Scientist: The target is a DUF2147 domain-containing protein from Acinetobacter. Its sequence is: MKFSCSLFVLSSLCAFSSFAATDPLVGKWKTIDDKTGYSLSDVMIEKDKNNSYKAVIVSTREIPGAVKIENCSKCDGIHKNQPIVGMTTLSHLQLDNAKDSTYSHGQFLDPFTGLRYDAYARLSNNGKHLRIRGTSTENGGGRNITWVKY

The starting design, an 81-residue minibinder, is: MEEKLWKEVLENPEYRELLEKIAKKYGVDYEIILKVGPGTFDAHAVMIEDGFKDDFPSEEGKALFKVIKELYEEIKKDKEQ

Where does it sit?

Colleague: Across a patch of the target's strands, including K30, H129, T146 and V148, and nearby loops, notably I32 to S39 and S124 to K128. The binder mainly uses helix 4, the following loop and helix 5. All structures and changes in binding here are computed rather than measured.

Scientist: The binder's D50, on helix 4, hydrogen-bonds to the target's S124, N126 and H129. What does D50→H do?

Colleague: It is predicted to impair binding. Histidine lies against the target's N126 and K128 but keeps only the bond to N126. It probably cannot replace a compact carboxylate that accepts hydrogen bonds from several directions.

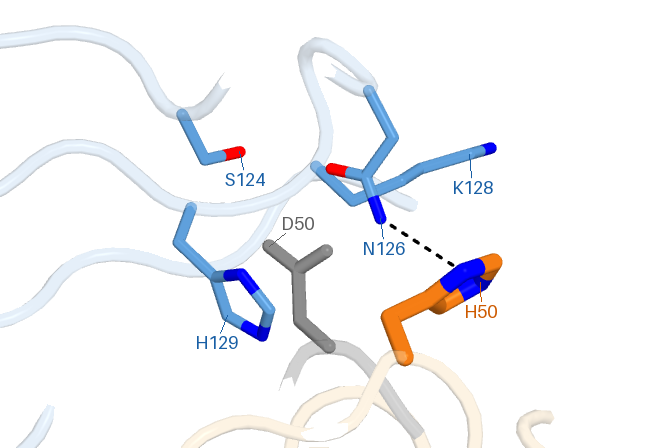
D50→H beside the target's S124, N126, K128 and H129, with the old side chain gray, the new one orange and target residues blue. Only one of the repeated predictions is pictured each time, with dashes for its possible hydrogen bonds; the discussion ignores those that don't recur across predictions.

Scientist: On helix 5, G61 grazes the target's K35 to G37, and L64 rests on its G37 and Y38. How about G61→S with L64→H?

Colleague: That variant is a poorer predicted binder. Serine bonds to the backbone of the target's D34, and histidine to that of T36 while still touching Y38. The new bonds may not repay burying polar groups, though either edit could be responsible.

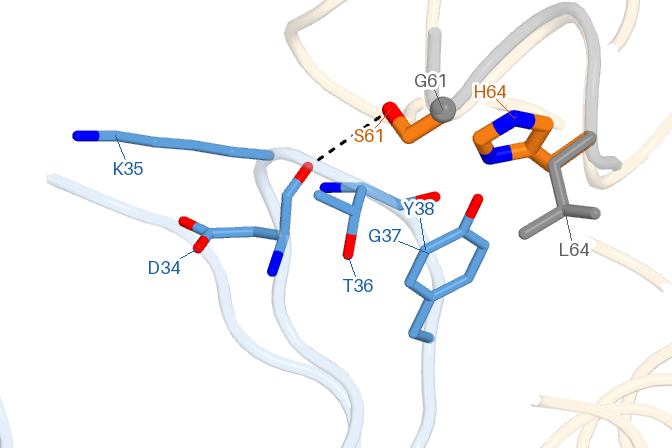
G61→S and L64→H along the target's D34 to Y38.

Scientist: On helix 4, A43 touches the target's K30 and I32, and H44 bonds to its G37 backbone. What about A43→D with H44→T?

Colleague: The predicted effect is strongly negative, and the binder has no reliable placement. Aspartate may bring charge too near the target's I32, and threonine may be too short to reach its G37.

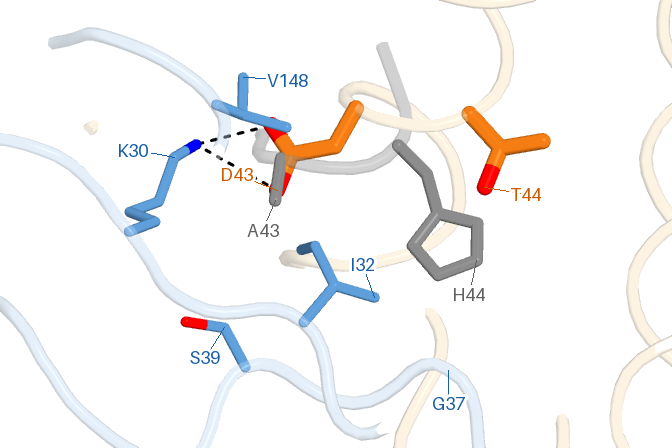
A43→D and H44→T near the target's K30, I32 and G37.

Scientist: A45, in the same helix, makes no lasting contact with the target. And A45→V?

Colleague: Predicted binding is essentially unchanged. Valine makes no lasting contact either, so the extra bulk probably lies outside the interface.

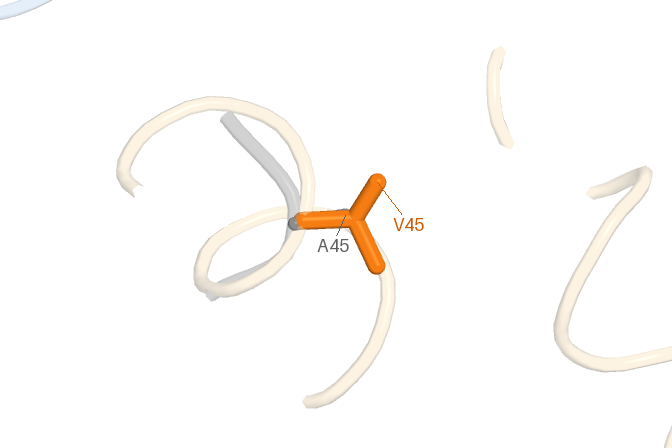
A45→V, with no target residue close enough to draw.

Scientist: Take D50→I with L64→F, replacing the aspartate at the target's H129 and the leucine at its Y38.

Colleague: This is a far poorer predicted binder, with an uncertain position on the target. Isoleucine cannot make aspartate's side-chain hydrogen bonds, and phenylalanine may crowd the target's loop; their shares are unknown.

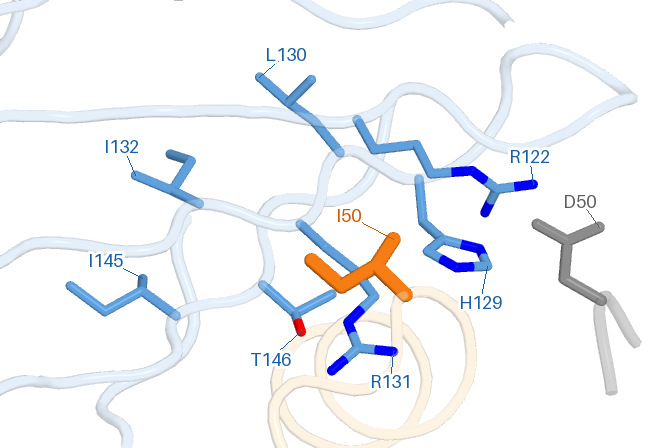
D50→I near the target's H129 and R131, with the variant laid onto the earlier design's pose.

Scientist: What about G61→E alone, where glycine skims the target's K35 to G37?

Colleague: It is predicted to impair binding severely, leaving no dependable arrangement. Helix 5 likely passes too close to that loop to admit a long, charged side chain.

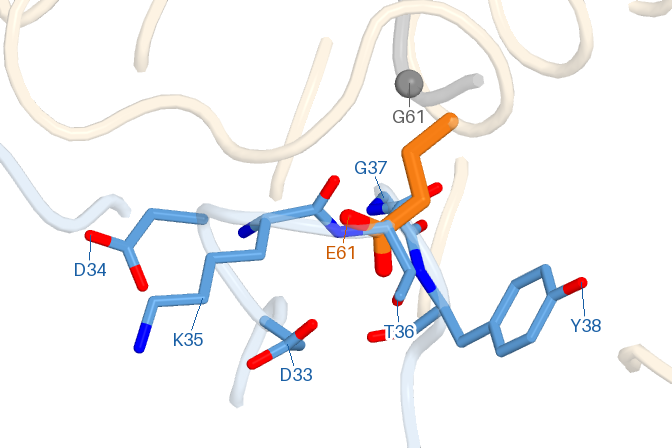
G61→E beside the target's D33 to Y38, with the variant laid onto the earlier design's pose.

Scientist: H44→V and D50→Q change the residues that bond to the target's G37 and around its H129. How do they fare?

Colleague: The predicted effect is heavily negative, with no convincing complex. Valine's side chain cannot hydrogen-bond, and glutamine is longer than aspartate and uncharged, so both attachments may suffer.

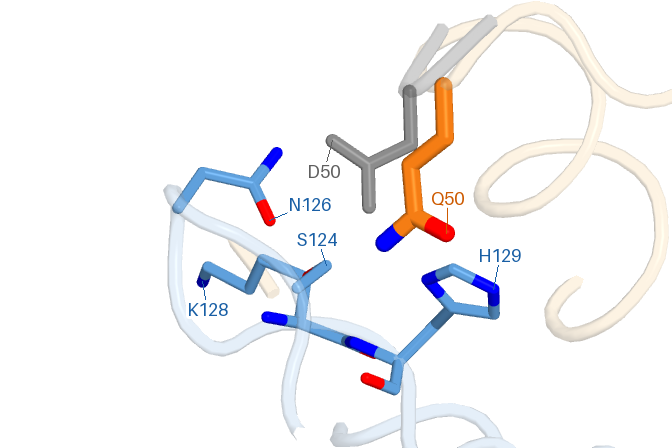
D50→Q by the target's S124, N126, K128 and H129.

Scientist: On helix 5, E60 touches the target's T36 and bonds to its Y38, which L64 also touches. What of E60→A with L64→Q?

Colleague: Together they make a much poorer predicted binder. Alanine loses the bond and hardly reaches the target's T36, while glutamine still meets Y38 but not G37. Lost hydrogen bonding and lost nonpolar cover could both contribute.

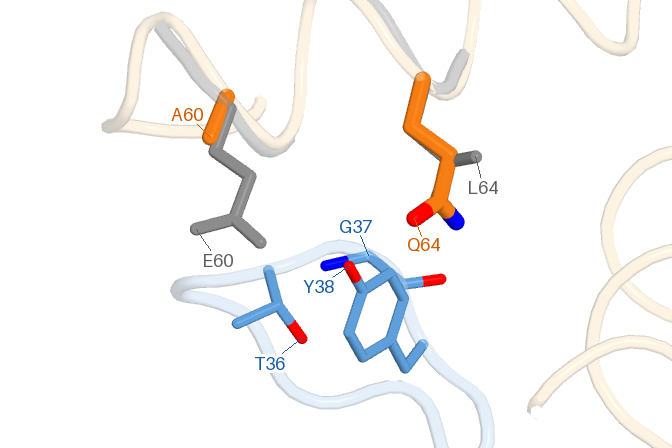
E60→A and L64→Q facing the target's T36, G37 and Y38.

Scientist: V46, on helix 4, leans against the target's K128 and V148. What happens with V46→S?

Colleague: The predicted effect is about neutral. Serine trades those contacts for hydrogen bonds to the target's H129, plausibly an even exchange.

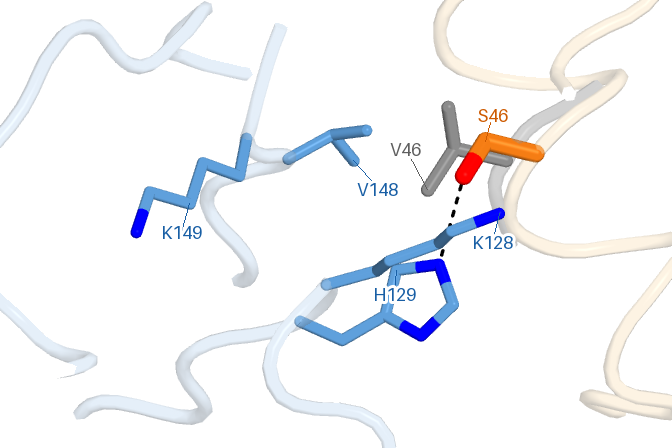
V46→S near the target's K128, H129 and V148.

Scientist: And A43→W with D50→Y, where alanine meets the target's K30 and I32 and aspartate bonds around its H129?

Colleague: They are predicted to impair binding greatly, and the docking becomes uncertain. Either large ring might keep helix 4 from seating.

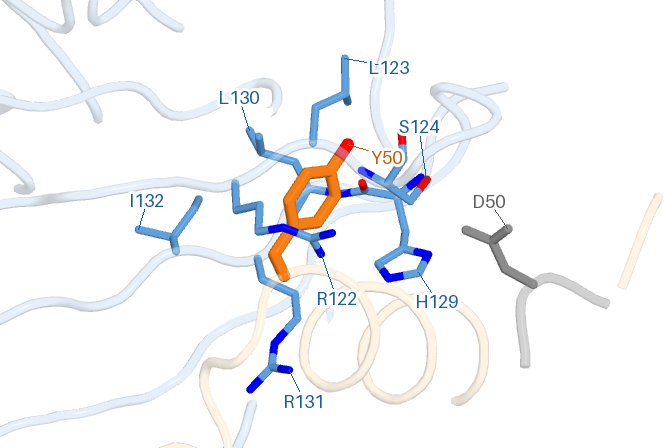
D50→Y near the target's S124, H129 and R131, with the variant laid onto the earlier design's pose.

Scientist: The binder's I32, on helix 3, brushes the target's Y38, while its loop residue D54 has no regular contact. What about I32→P with D54→F?

Colleague: The predicted effect is negative. Phenylalanine gains contact with the target's R131, N144 and T146, and proline just reaches its P64. Those contacts don't explain the loss; proline may disturb helix 3.

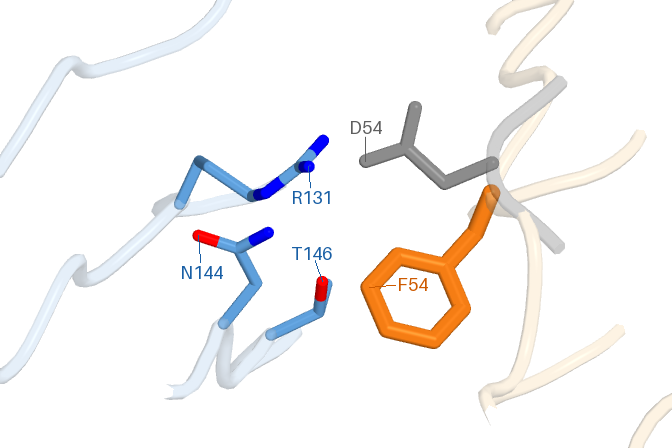
D54→F against the target's R131, N144 and T146.

Scientist: How does D50→M alone do, replacing the aspartate bonded to the target's S124, N126 and H129?

Colleague: It gives a poorer predicted binder. Methionine touches the same residues without hydrogen-bonding, which suggests that filling the space is not enough.

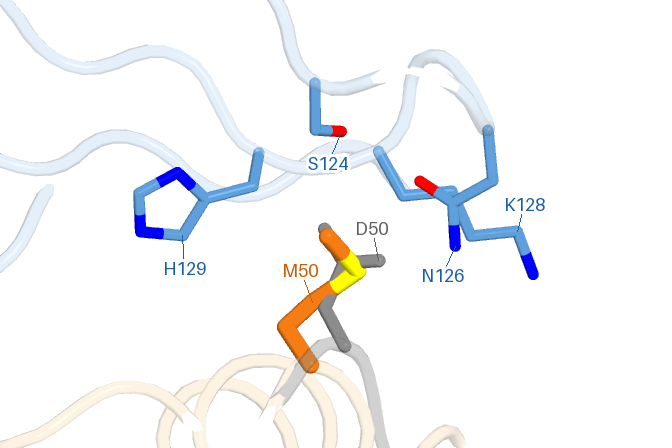
D50→M among the target's S124, N126, K128 and H129.

Scientist: The binder's loop residue F56 covers the target's I32, D34 and G37, and L64 meets its G37 and Y38. What comes of F56→K with L64→N?

Colleague: The pair is predicted to impair binding sharply, with no trustworthy placement. Both edits swap nonpolar side chains for polar ones, probably weakening the packing around that target loop.

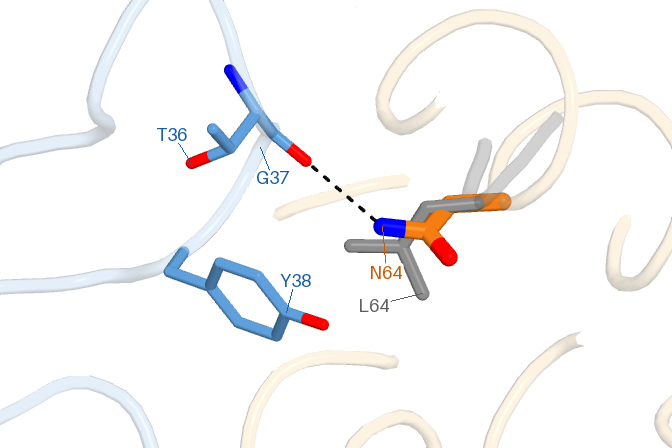
L64→N near the target's T36, G37 and Y38.

Scientist: And L64→R by itself, where leucine lies on the target's G37 and Y38?

Colleague: It is a far poorer predicted binder. Arginine bonds to the target's Y38 and T36 backbone, but the binder's E60 loses contact with T36. Leucine's compact, nonpolar shape seems to matter more than added hydrogen bonds.

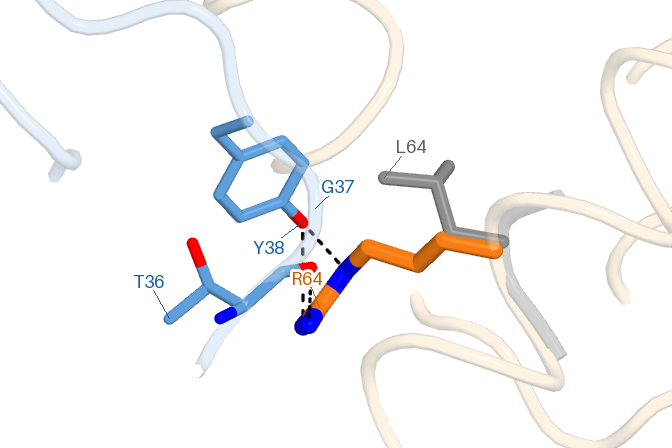
L64→R beside the target's T36, G37 and Y38.

Scientist: The binder's G39, on helix 4, only grazes the target's K30, S39 and R61. What does G39→E do?

Colleague: It is predicted to improve binding, and this variant becomes the running best. Glutamate settles against the target's K30 and R61. Its negative charge probably suits those basic neighbors, although no salt bridge appears, and replacing glycine may steady the helix.

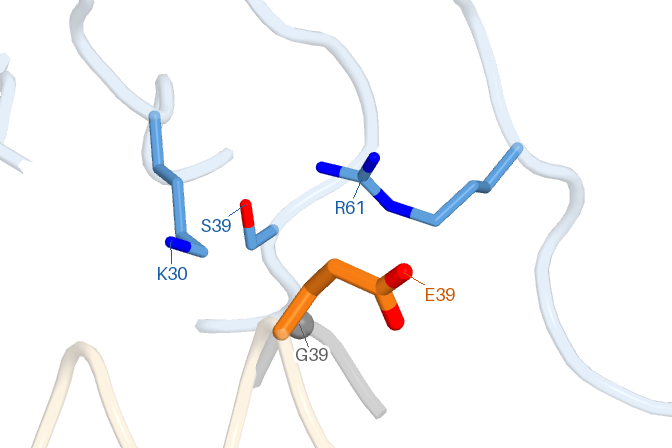
G39→E near the target's K30, S39 and R61.

Scientist: With E39 carried forward, what about D50→K and S58→R? The aspartate bonds to the target's S124, N126 and H129, and the loop serine to its K35 backbone.

Colleague: The predicted effect is strongly negative. Lysine touches only the target's N126, and arginine touches its K35 without the bond. Both edits lose hydrogen bonds and put positive charge near target lysines, so either may be costly.

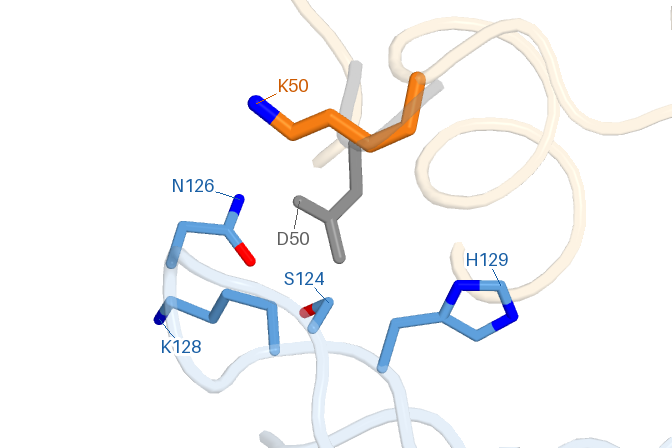
D50→K by the target's S124, N126, K128 and H129.

Scientist: V46 contacts the target's K128 and V148, and G61 skims its K35 to G37. How about V46→T with G61→A?

Colleague: This is a better predicted binder and the new running best, so both edits stay. Threonine keeps contact with the target's V148, alanine rests on its T36, and the binder's D42 gains a salt bridge to its K30. A methyl group may fit where glutamate seemed too large, but neither edit can be credited alone.

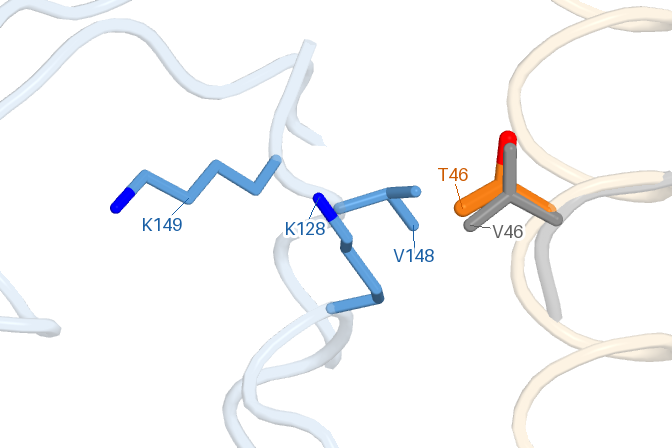
V46→T near the target's K128, V148 and K149.

Scientist: On that design, E39 lies against the target's K30 and R61. What about the reversal, E39→G?

Colleague: It is predicted to impair binding greatly. Glycine loses the target's R61 and scarcely reaches its K30, which the binder's A43 also stops touching. That supports a real contribution from glutamate in these predictions.

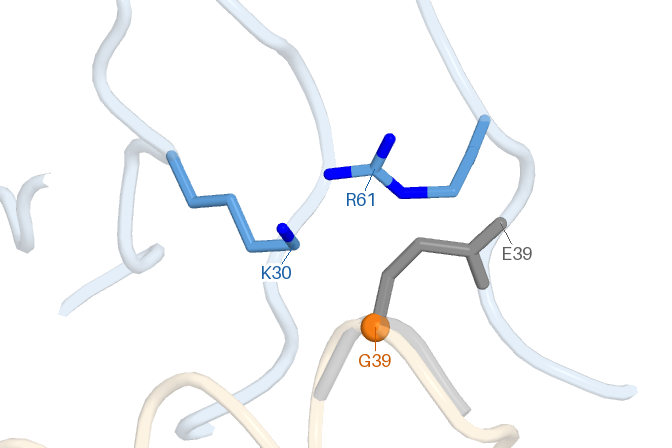
E39→G near the target's K30 and R61.

Scientist: H44 bonds to the target's G37 backbone, and the binder's loop residue F52 now lies on the target's H129 and T146. What of H44→T with F52→N?

Colleague: That variant is a much poorer predicted binder. Threonine holds no stable contact, asparagine only brushes the strands, and the binder's D42 loses its salt bridge. Both replacements may be too short, but their effects can't be separated.

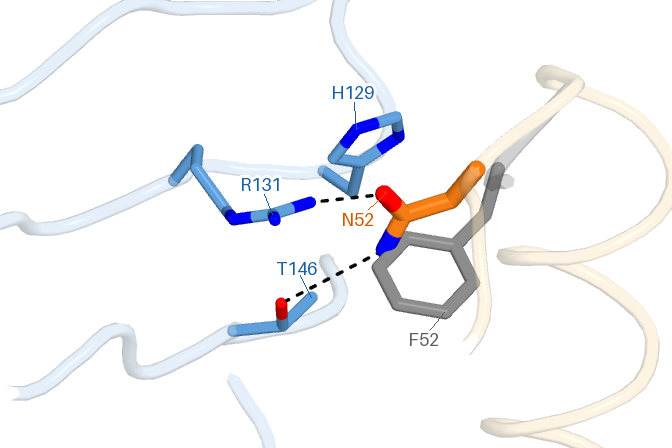
F52→N near the target's H129, R131 and T146.

Scientist: Which design is best overall?

Colleague: The one carrying G39→E, V46→T and G61→A, a better predicted binder than the start, with a confidently modelled interface. Its sequence is: MEEKLWKEVLENPEYRELLEKIAKKYGVDYEIILKVGPETFDAHATMIEDGFKDDFPSEEAKALFKVIKELYEEIKKDKEQ

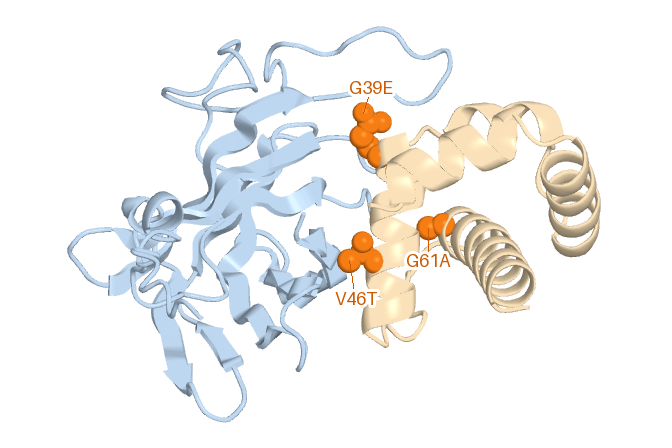
The final complex, with the target pale blue, the binder pale orange and side chains that differ from the start as orange spheres.

Scientist: So what does this target want from a binder?

Colleague: The predictions favor acidic side chains facing its basic and polar patches: the binder's E39 by the target's K30 and R61, and D50 by its S124, K128 and H129. They favor leucine at binder position 64, against the target's G37 and Y38, and a small residue at 61, where the best design has alanine. Position 46 accepts valine, serine or threonine, and 45 tolerates valine.

On evidence from paired edits only, they also favor keeping the binder's A43 small, F52 and F56 aromatic, and H44, S58 and E60 able to hydrogen-bond. They argue against glycine at binder position 39, long charged side chains at 61 or 64, and giving up the aspartate at 50, even for a residue that makes contacts of its own.